# A nanobody against an Lcl C-terminal domain-containing protein

The site on this bacterial protein mixes tyrosine rings, charged side chains and exposed backbone across strands and loops. A binder must cover the rings while replacing the water that polar groups lose on burial. The structures described here come from modeling, and every binding outcome is a prediction drawn from them.

Target sequence: MADRFELVDKMAVLDRETGLMWQREASAERMPWGDGAACIARLNTSGYAGFSDWRFPTRDELAGLILAEEDRQSGLYIDPLFGTQRNCWTSTQSEHHKACYVDFYYGDVYLIEENYANHFVRAVRTQRAG

Starting nanobody: QVQLVESGGGLVQAGGSLRLSCAASGSISSFVYVGWYRQAPGKQRELVAVIFDFGDTYYADSVEGRSTISSDNAKNTVYLQLSSLKPEDTAVYYCNALRGGKGGRGGSYDYWGQGTQVTVSS

This is the structural model for those sequences.
Amino acid sequence: MADRFELVDKMAVLDRETGLMWQREASAERMPWGDGAACIARLNTSGYAGFSDWRFPTRDELAGLILAEEDRQSGLYIDPLFGTQRNCWTSTQSEHHKACYVDFYYGDVYLIEENYANHFVRAVRTQRAG
Amino acid sequence: QVQLVESGGGLVQAGGSLRLSCAASGSISSFVYVGWYRQAPGKQRELVAVIFDFGDTYYADSVEGRSTISSDNAKNTVYLQLSSLKPEDTAVYYCNALRGGKGGRGGSYDYWGQGTQVTVSS
């Protein structure tokens, strides 16, 4: 069985199931949803892991990292190759200025007003074929 | 099933204080977050304050600096302390809780109390 997740340059994780590449550690600090775009722009400006095409993941993309069973070491529903940031924003918005976030402690997706929570941001990029 | 019961509302003069309580029939440690909302006549329901299970709290701008949300897990109760009350704080205040389950088991549920009236006279 091939491993689903591959560590890339110690800074990123390739998901072979989706072809998406993820920031290994999420952002250093939690932030309001509205700060997420600037956070990602800083990754791209710095060339994080040698790339400059990082973006804010959608709800479905980030939820795709949720494991069926929690990892026994971390107590989180995310592969242990990733950092242990529990709550991460997605780019997916809903009515009434709410945004989706993933809570890896519960292994589920929740919704809250954009200004009434601080969460981490874990950037994603699409790995190009070829 | 979880029931949420609000109390502590009433009539108060402007500048006064109230402490609202939201008592849960189950353990509040199982909630992802607990929030207080309010709805004035003819207006949409709006968030007032929220407390997460990891302890962080957030407040709407309209009550920032004059409200405190807190929890008492032993009493299964979340409190909203309001001070420096203004007539525009007049509303029905609702407690809301999001219950989650590890692994998404049983789905997530928003629970709502029936509300407690706060009336601030000038």

Numbering is sequential along each chain and follows no antibody scheme. Substituted positions always belong to the binder, and lie in its binding loops, CDR1 to CDR3. Each step modifies the parent sequence, the best design so far.

Step 1. F to Y at position 52 accompanies Y to K at position 109; relative to the starting sequence, predicted binding improves. In CDR2, F52 lay against target I112, A117 and H119. Tyrosine keeps the A117 contact and hydrogen-bonds to the target's Y116 backbone, while binder D56 gains a salt bridge to target R30. Position 109, in CDR3, has no lasting contact, so the added hydroxyl is the likelier cause. Both substitutions are kept.

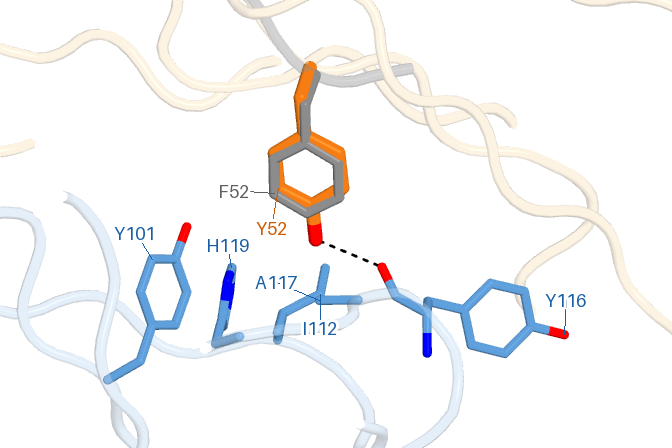
F to Y at position 52, with the old side chain gray, the new one orange, and target residues including I112, Y116 and A117 blue. Only one of the repeated predictions is pictured each time, with dashes for its possible hydrogen bonds; the text follows the consensus of the predictions, so the two can differ.

Step 2. With Y to R at position 52 and Y to F at position 59, the binder is predicted to underperform the parent sequence. Arginine trades the Y116 backbone bond for bonds to target Y101 and H119, and binder Y33 loses its bond to the target's L111 backbone. Position 59 only grazes the target either way. The new bonds apparently fail to repay those lost.

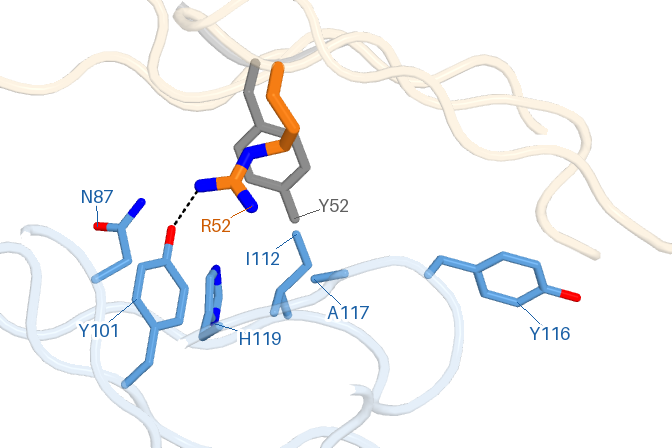
Y to R at position 52, with target Y101, I112, Y116 and H119.

Step 3. The variant with V to I at position 32 and Y to W at position 33 is predicted to engage the target far less strongly than the parent sequence. Both CDR1 residues keep their packing, isoleucine on target Y106 and Y110, tryptophan on target I112. Tryptophan lacks the hydroxyl, however, and the L111 backbone bond disappears. Added bulk may also matter.

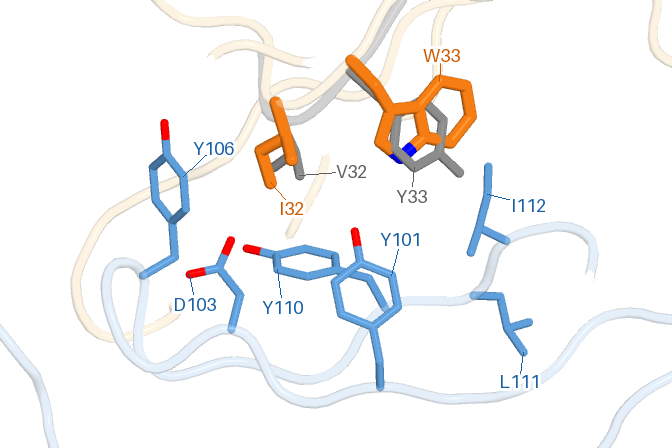
V to I at position 32 and Y to W at position 33, with target Y106, Y110, L111 and I112.

Step 4. Y to F at position 33 accompanies L to F at position 98; predicted binding deteriorates sharply. F33 still covers target I112 but cannot bond to L111. F98, in CDR3, meets target Y110 as leucine did, yet that loop loses bonds to target G75 and Y106. Either the missing hydroxyl or the larger residue at 98 could be responsible.

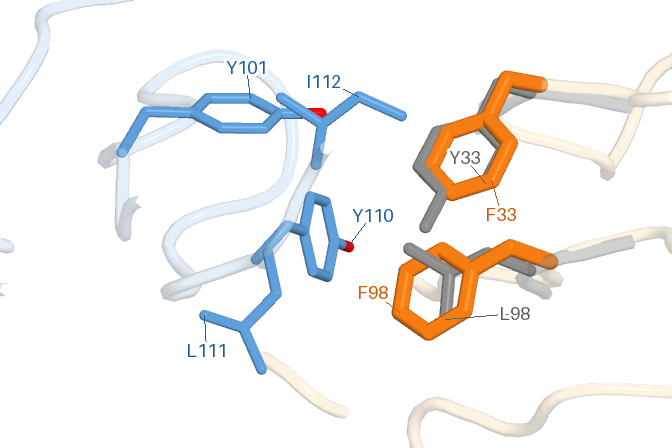
Y to F at position 33 and L to F at position 98, with target Y110, L111 and I112.

Step 5. With V to K at position 50 and K to N at position 102, the modeled binder falls far below the parent sequence. Valine in CDR2 packed against target Y116, whereas lysine finds no stable partner. In CDR3, K102 paired with target E70, bonded to the G75 backbone and lay along Y77 and Y105. Short, neutral asparagine does none of this.

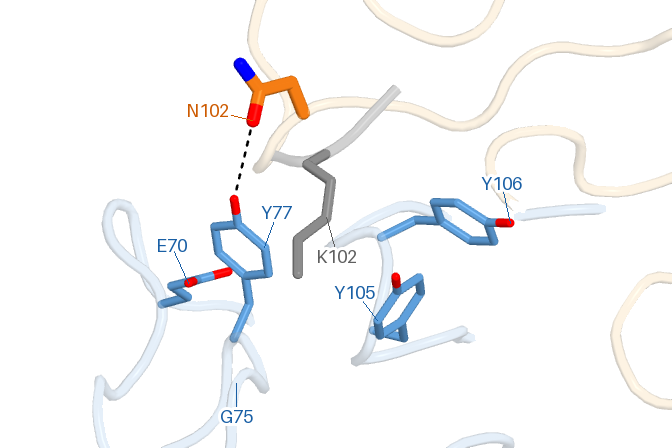
K to N at position 102, with target E70, G75, Y77 and Y105.

Step 6. The variant with L to A at position 98 and G to P at position 101 is expected to bind about as strongly as the parent sequence, which is retained. Alanine still touches target Y110, and proline remains at the edge of Y106. Leucine's full bulk seems unnecessary.

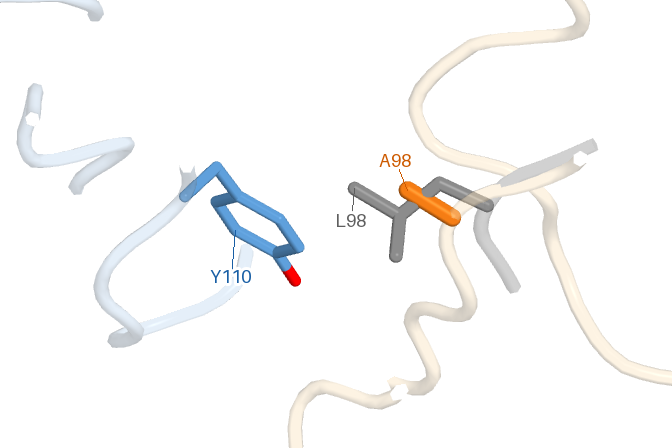
L to A at position 98, with target Y110.

Step 7. Y to F at position 33, D to S at 56, G to F at 104 and S to H at 108 enter together; predicted binding deteriorates. The bond to target L111 is again lost, serine gives up the R30 salt bridge, and F104 drops glycine's backbone bond to Y106. Binder H108 gains a bond to target D108, apparently too little compensation.

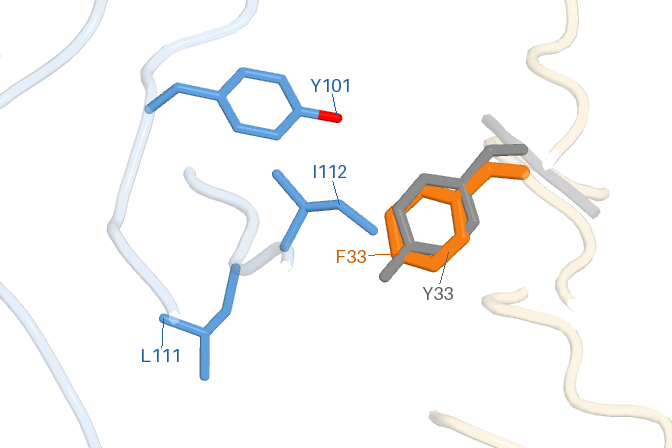
Y to F at position 33, with target L111 and I112.

Step 8. With F to Y at position 54 and K to R at position 102, the binder is predicted to outperform the parent sequence. Either ring at 54, in CDR2, merely brushes the target. Arginine shows no E70 salt bridge in this model, but retains lysine's other contacts, adding a bond to the target's Y105 backbone and packing on Y106. Its flat guanidinium group, with several hydrogen-bond donors, plausibly suits these tyrosines. Both substitutions are kept.

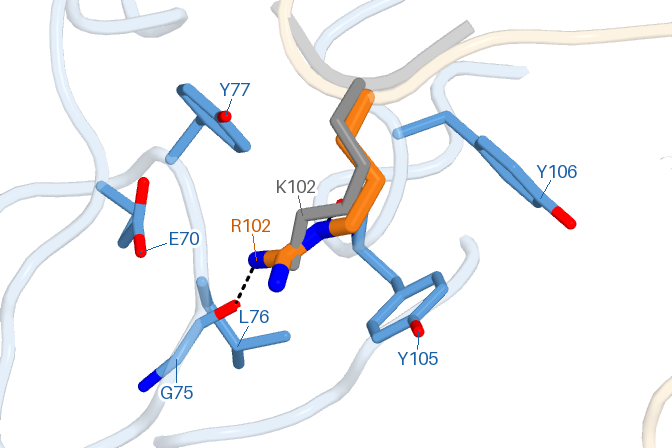
K to R at position 102, with target E70, G75, Y77, Y105 and Y106.

Step 9. The CDR3 variant with R to Q at position 99, G to V at 101, G to R at 104 and D to S at 110 is predicted to bind more strongly than the parent sequence. Positions 99 and 110 hold no lasting contact, V101 only skims the target, and R104 forfeits a backbone bond to target Y106. Elsewhere, binder Y37 in the framework engages target E113, and binder G106 bonds to target D108. Replacing glycines may restrain the loop, though the local contacts do not explain the gain. All four substitutions are kept.

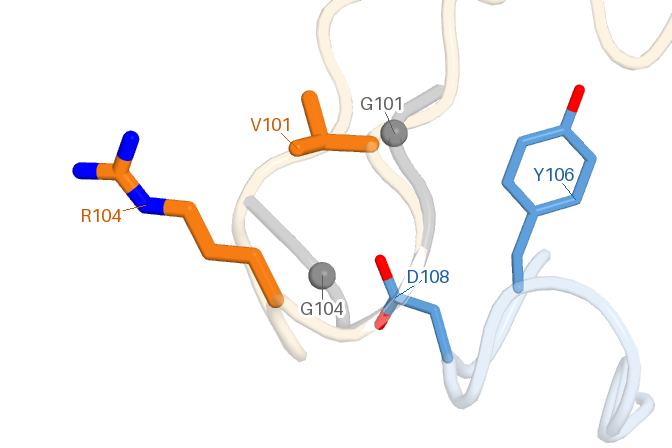
G to R at position 104 and G to V at position 101, with target Y106 and D108.

Step 10. V to P at position 32, Y to G at 59, R to Q at 102 and G to A at 103 enter together; predicted binding deteriorates sharply. Positions 32 and 59 keep their contacts, but the binder shifts on the target. Glutamine loses arginine's whole network, which in the parent includes the salt bridge to target E70, and A103 loses the backbone bond to target Y106. Dislodging this CDR3 anchor is a plausible cause.

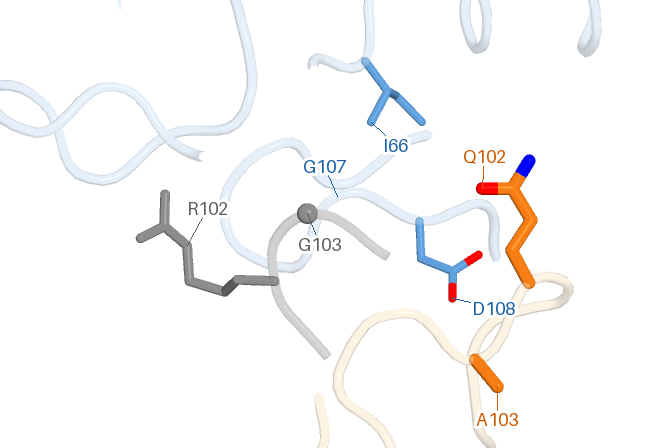
R to Q at position 102 and G to A at position 103, with the old binder laid onto the new pose beside target I66, G107 and D108.

Step 11. With Y to W at position 58 and G to S at position 100, the binder is predicted to underperform the parent sequence by a wide margin. In CDR2, Y58 lay along target Y116, A117 and N118 and bonded to the N118 backbone. Tryptophan moves toward N115, and binder L47 and V50 lose contacts at E113 and Y116. This disturbance seems to outweigh the new bond from S100, in CDR3, to target Y110.

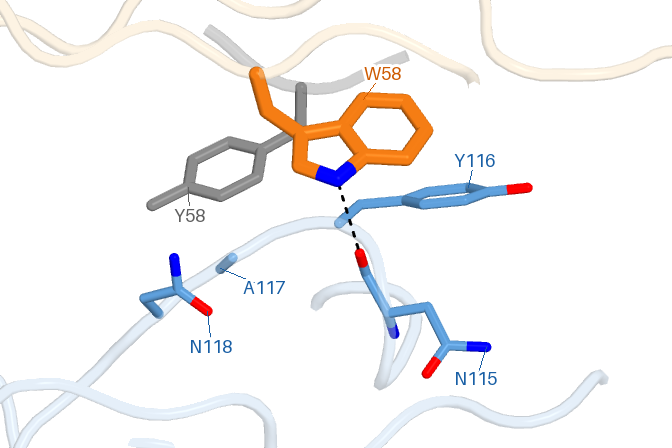
Y to W at position 58, with target N115 through N118.

Step 12. The variant with Y to E at position 52, Y to R at 58, G to L at 100 and G to E at 107 is predicted to bind far less strongly than the parent sequence. No reliable pose emerges, so new contacts cannot be assigned. Charges replace both tyrosines that held the target's Y116 to N118 segment, a plausible but unisolated cause.

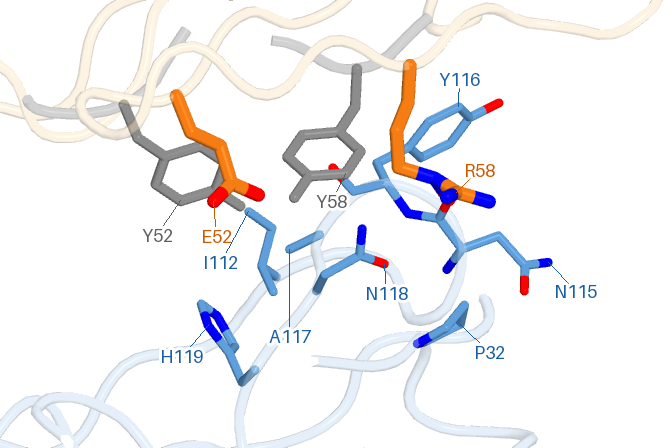
Y to R at position 58 and Y to E at position 52, with target N115 through H119.

Step 13. V to M at position 50 accompanies D to Y at position 56; predicted binding deteriorates. Methionine moves from target Y116 to I112, and its length may displace binder Y33, which loses the L111 bond. Y56 exchanges the R30 salt bridge for packing on target A117 and N118.

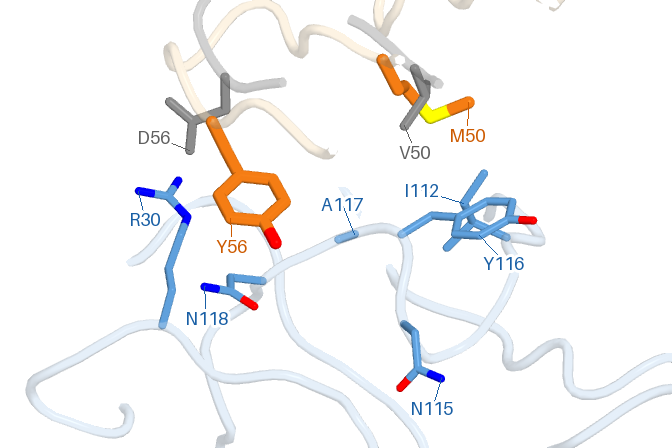
D to Y at position 56 and V to M at position 50, with target R30, I112 and Y116 through N118.

Step 14. With D to Q at position 56 and Y to V at position 58, the modeled binder underperforms the parent sequence. Valine reaches only target Y116. Glutamine takes over bonding to target N118 but abandons R30, so the pair apparently fails to replace a ring and a charge.

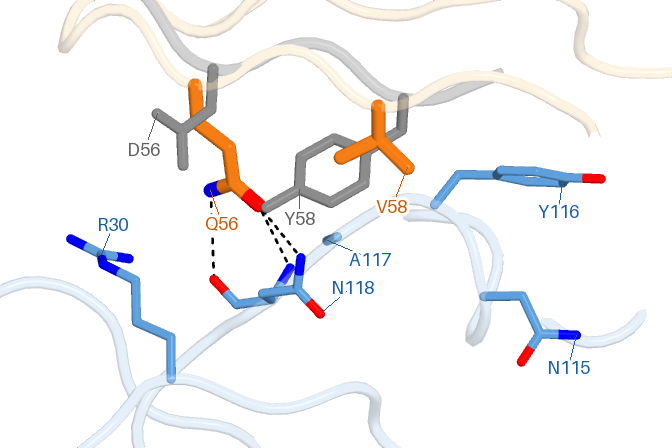
Y to V at position 58 and D to Q at position 56, with target R30, Y116 and N118.

Step 15. The CDR3 variant with G to A at position 100 and R to A at position 105 is expected to bind less strongly than the parent sequence. A100 adds packing on target Y106, while A105 loses only glancing contact with target A63 and I66. These contacts leave the decline unexplained.

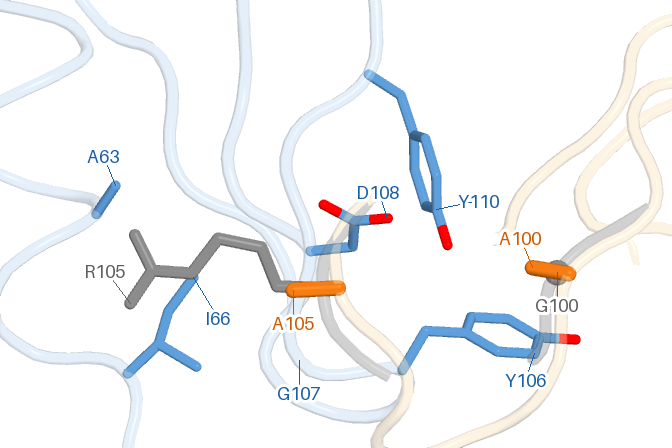
R to A at position 105 and G to A at position 100, with target A63, I66, Y106 and D108.

Step 16. Y to F at position 54, D to S at 56, Y to Q at 58 and S to G at 108 enter together; predicted binding deteriorates. F54 packs on target R30, but S56 cannot pair with its charge, and Q58 loses the N118 bond. G108 trades packing on target Y110 for a backbone bond to D108. The losses at 56 and 58 probably dominate.

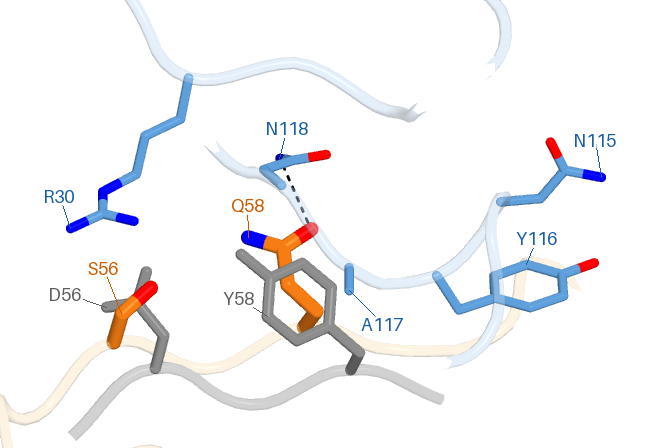
Y to Q at position 58 and D to S at position 56, with target R30 and Y116 through N118.

The best design is that of step 9, which includes the substitutions of steps 1 and 8. It has a confidently modeled interface and is predicted to bind far better than the starting nanobody.

Final sequence: QVQLVESGGGLVQAGGSLRLSCAASGSISSFVYVGWYRQAPGKQRELVAVIYDYGDTYYADSVEGRSTISSDNAKNTVYLQLSSLKPEDTAVYYCNALQGVRGRRGGSKSYWGQGTQVTVSS

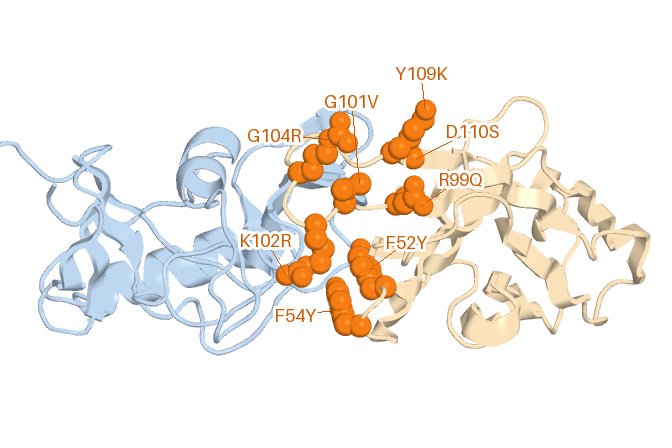
The final complex, with the target pale blue, the binder pale orange and side chains that differ from the start as orange spheres.

The predictions favor tyrosines at binder positions 33, 52 and 58, each packing its ring while bonding to target backbone, at L111, Y116 and N118 respectively. They favor a long cation at 102, with arginine in the best design, to reach target E70 among Y77, Y105 and Y106. Aspartates at 53 and 56 answer target R86 and R30. Compact valines at 32 and 50, framework Y37 and L47, and the backbone of binder G103 complete the main contacts.

The predictions disfavor replacing those three tyrosines, even with other aromatics, as well as neutralizing 56 or 102, lengthening 50 or replacing glycine at 100. Because substitutions always came in groups, each preference remains an inference.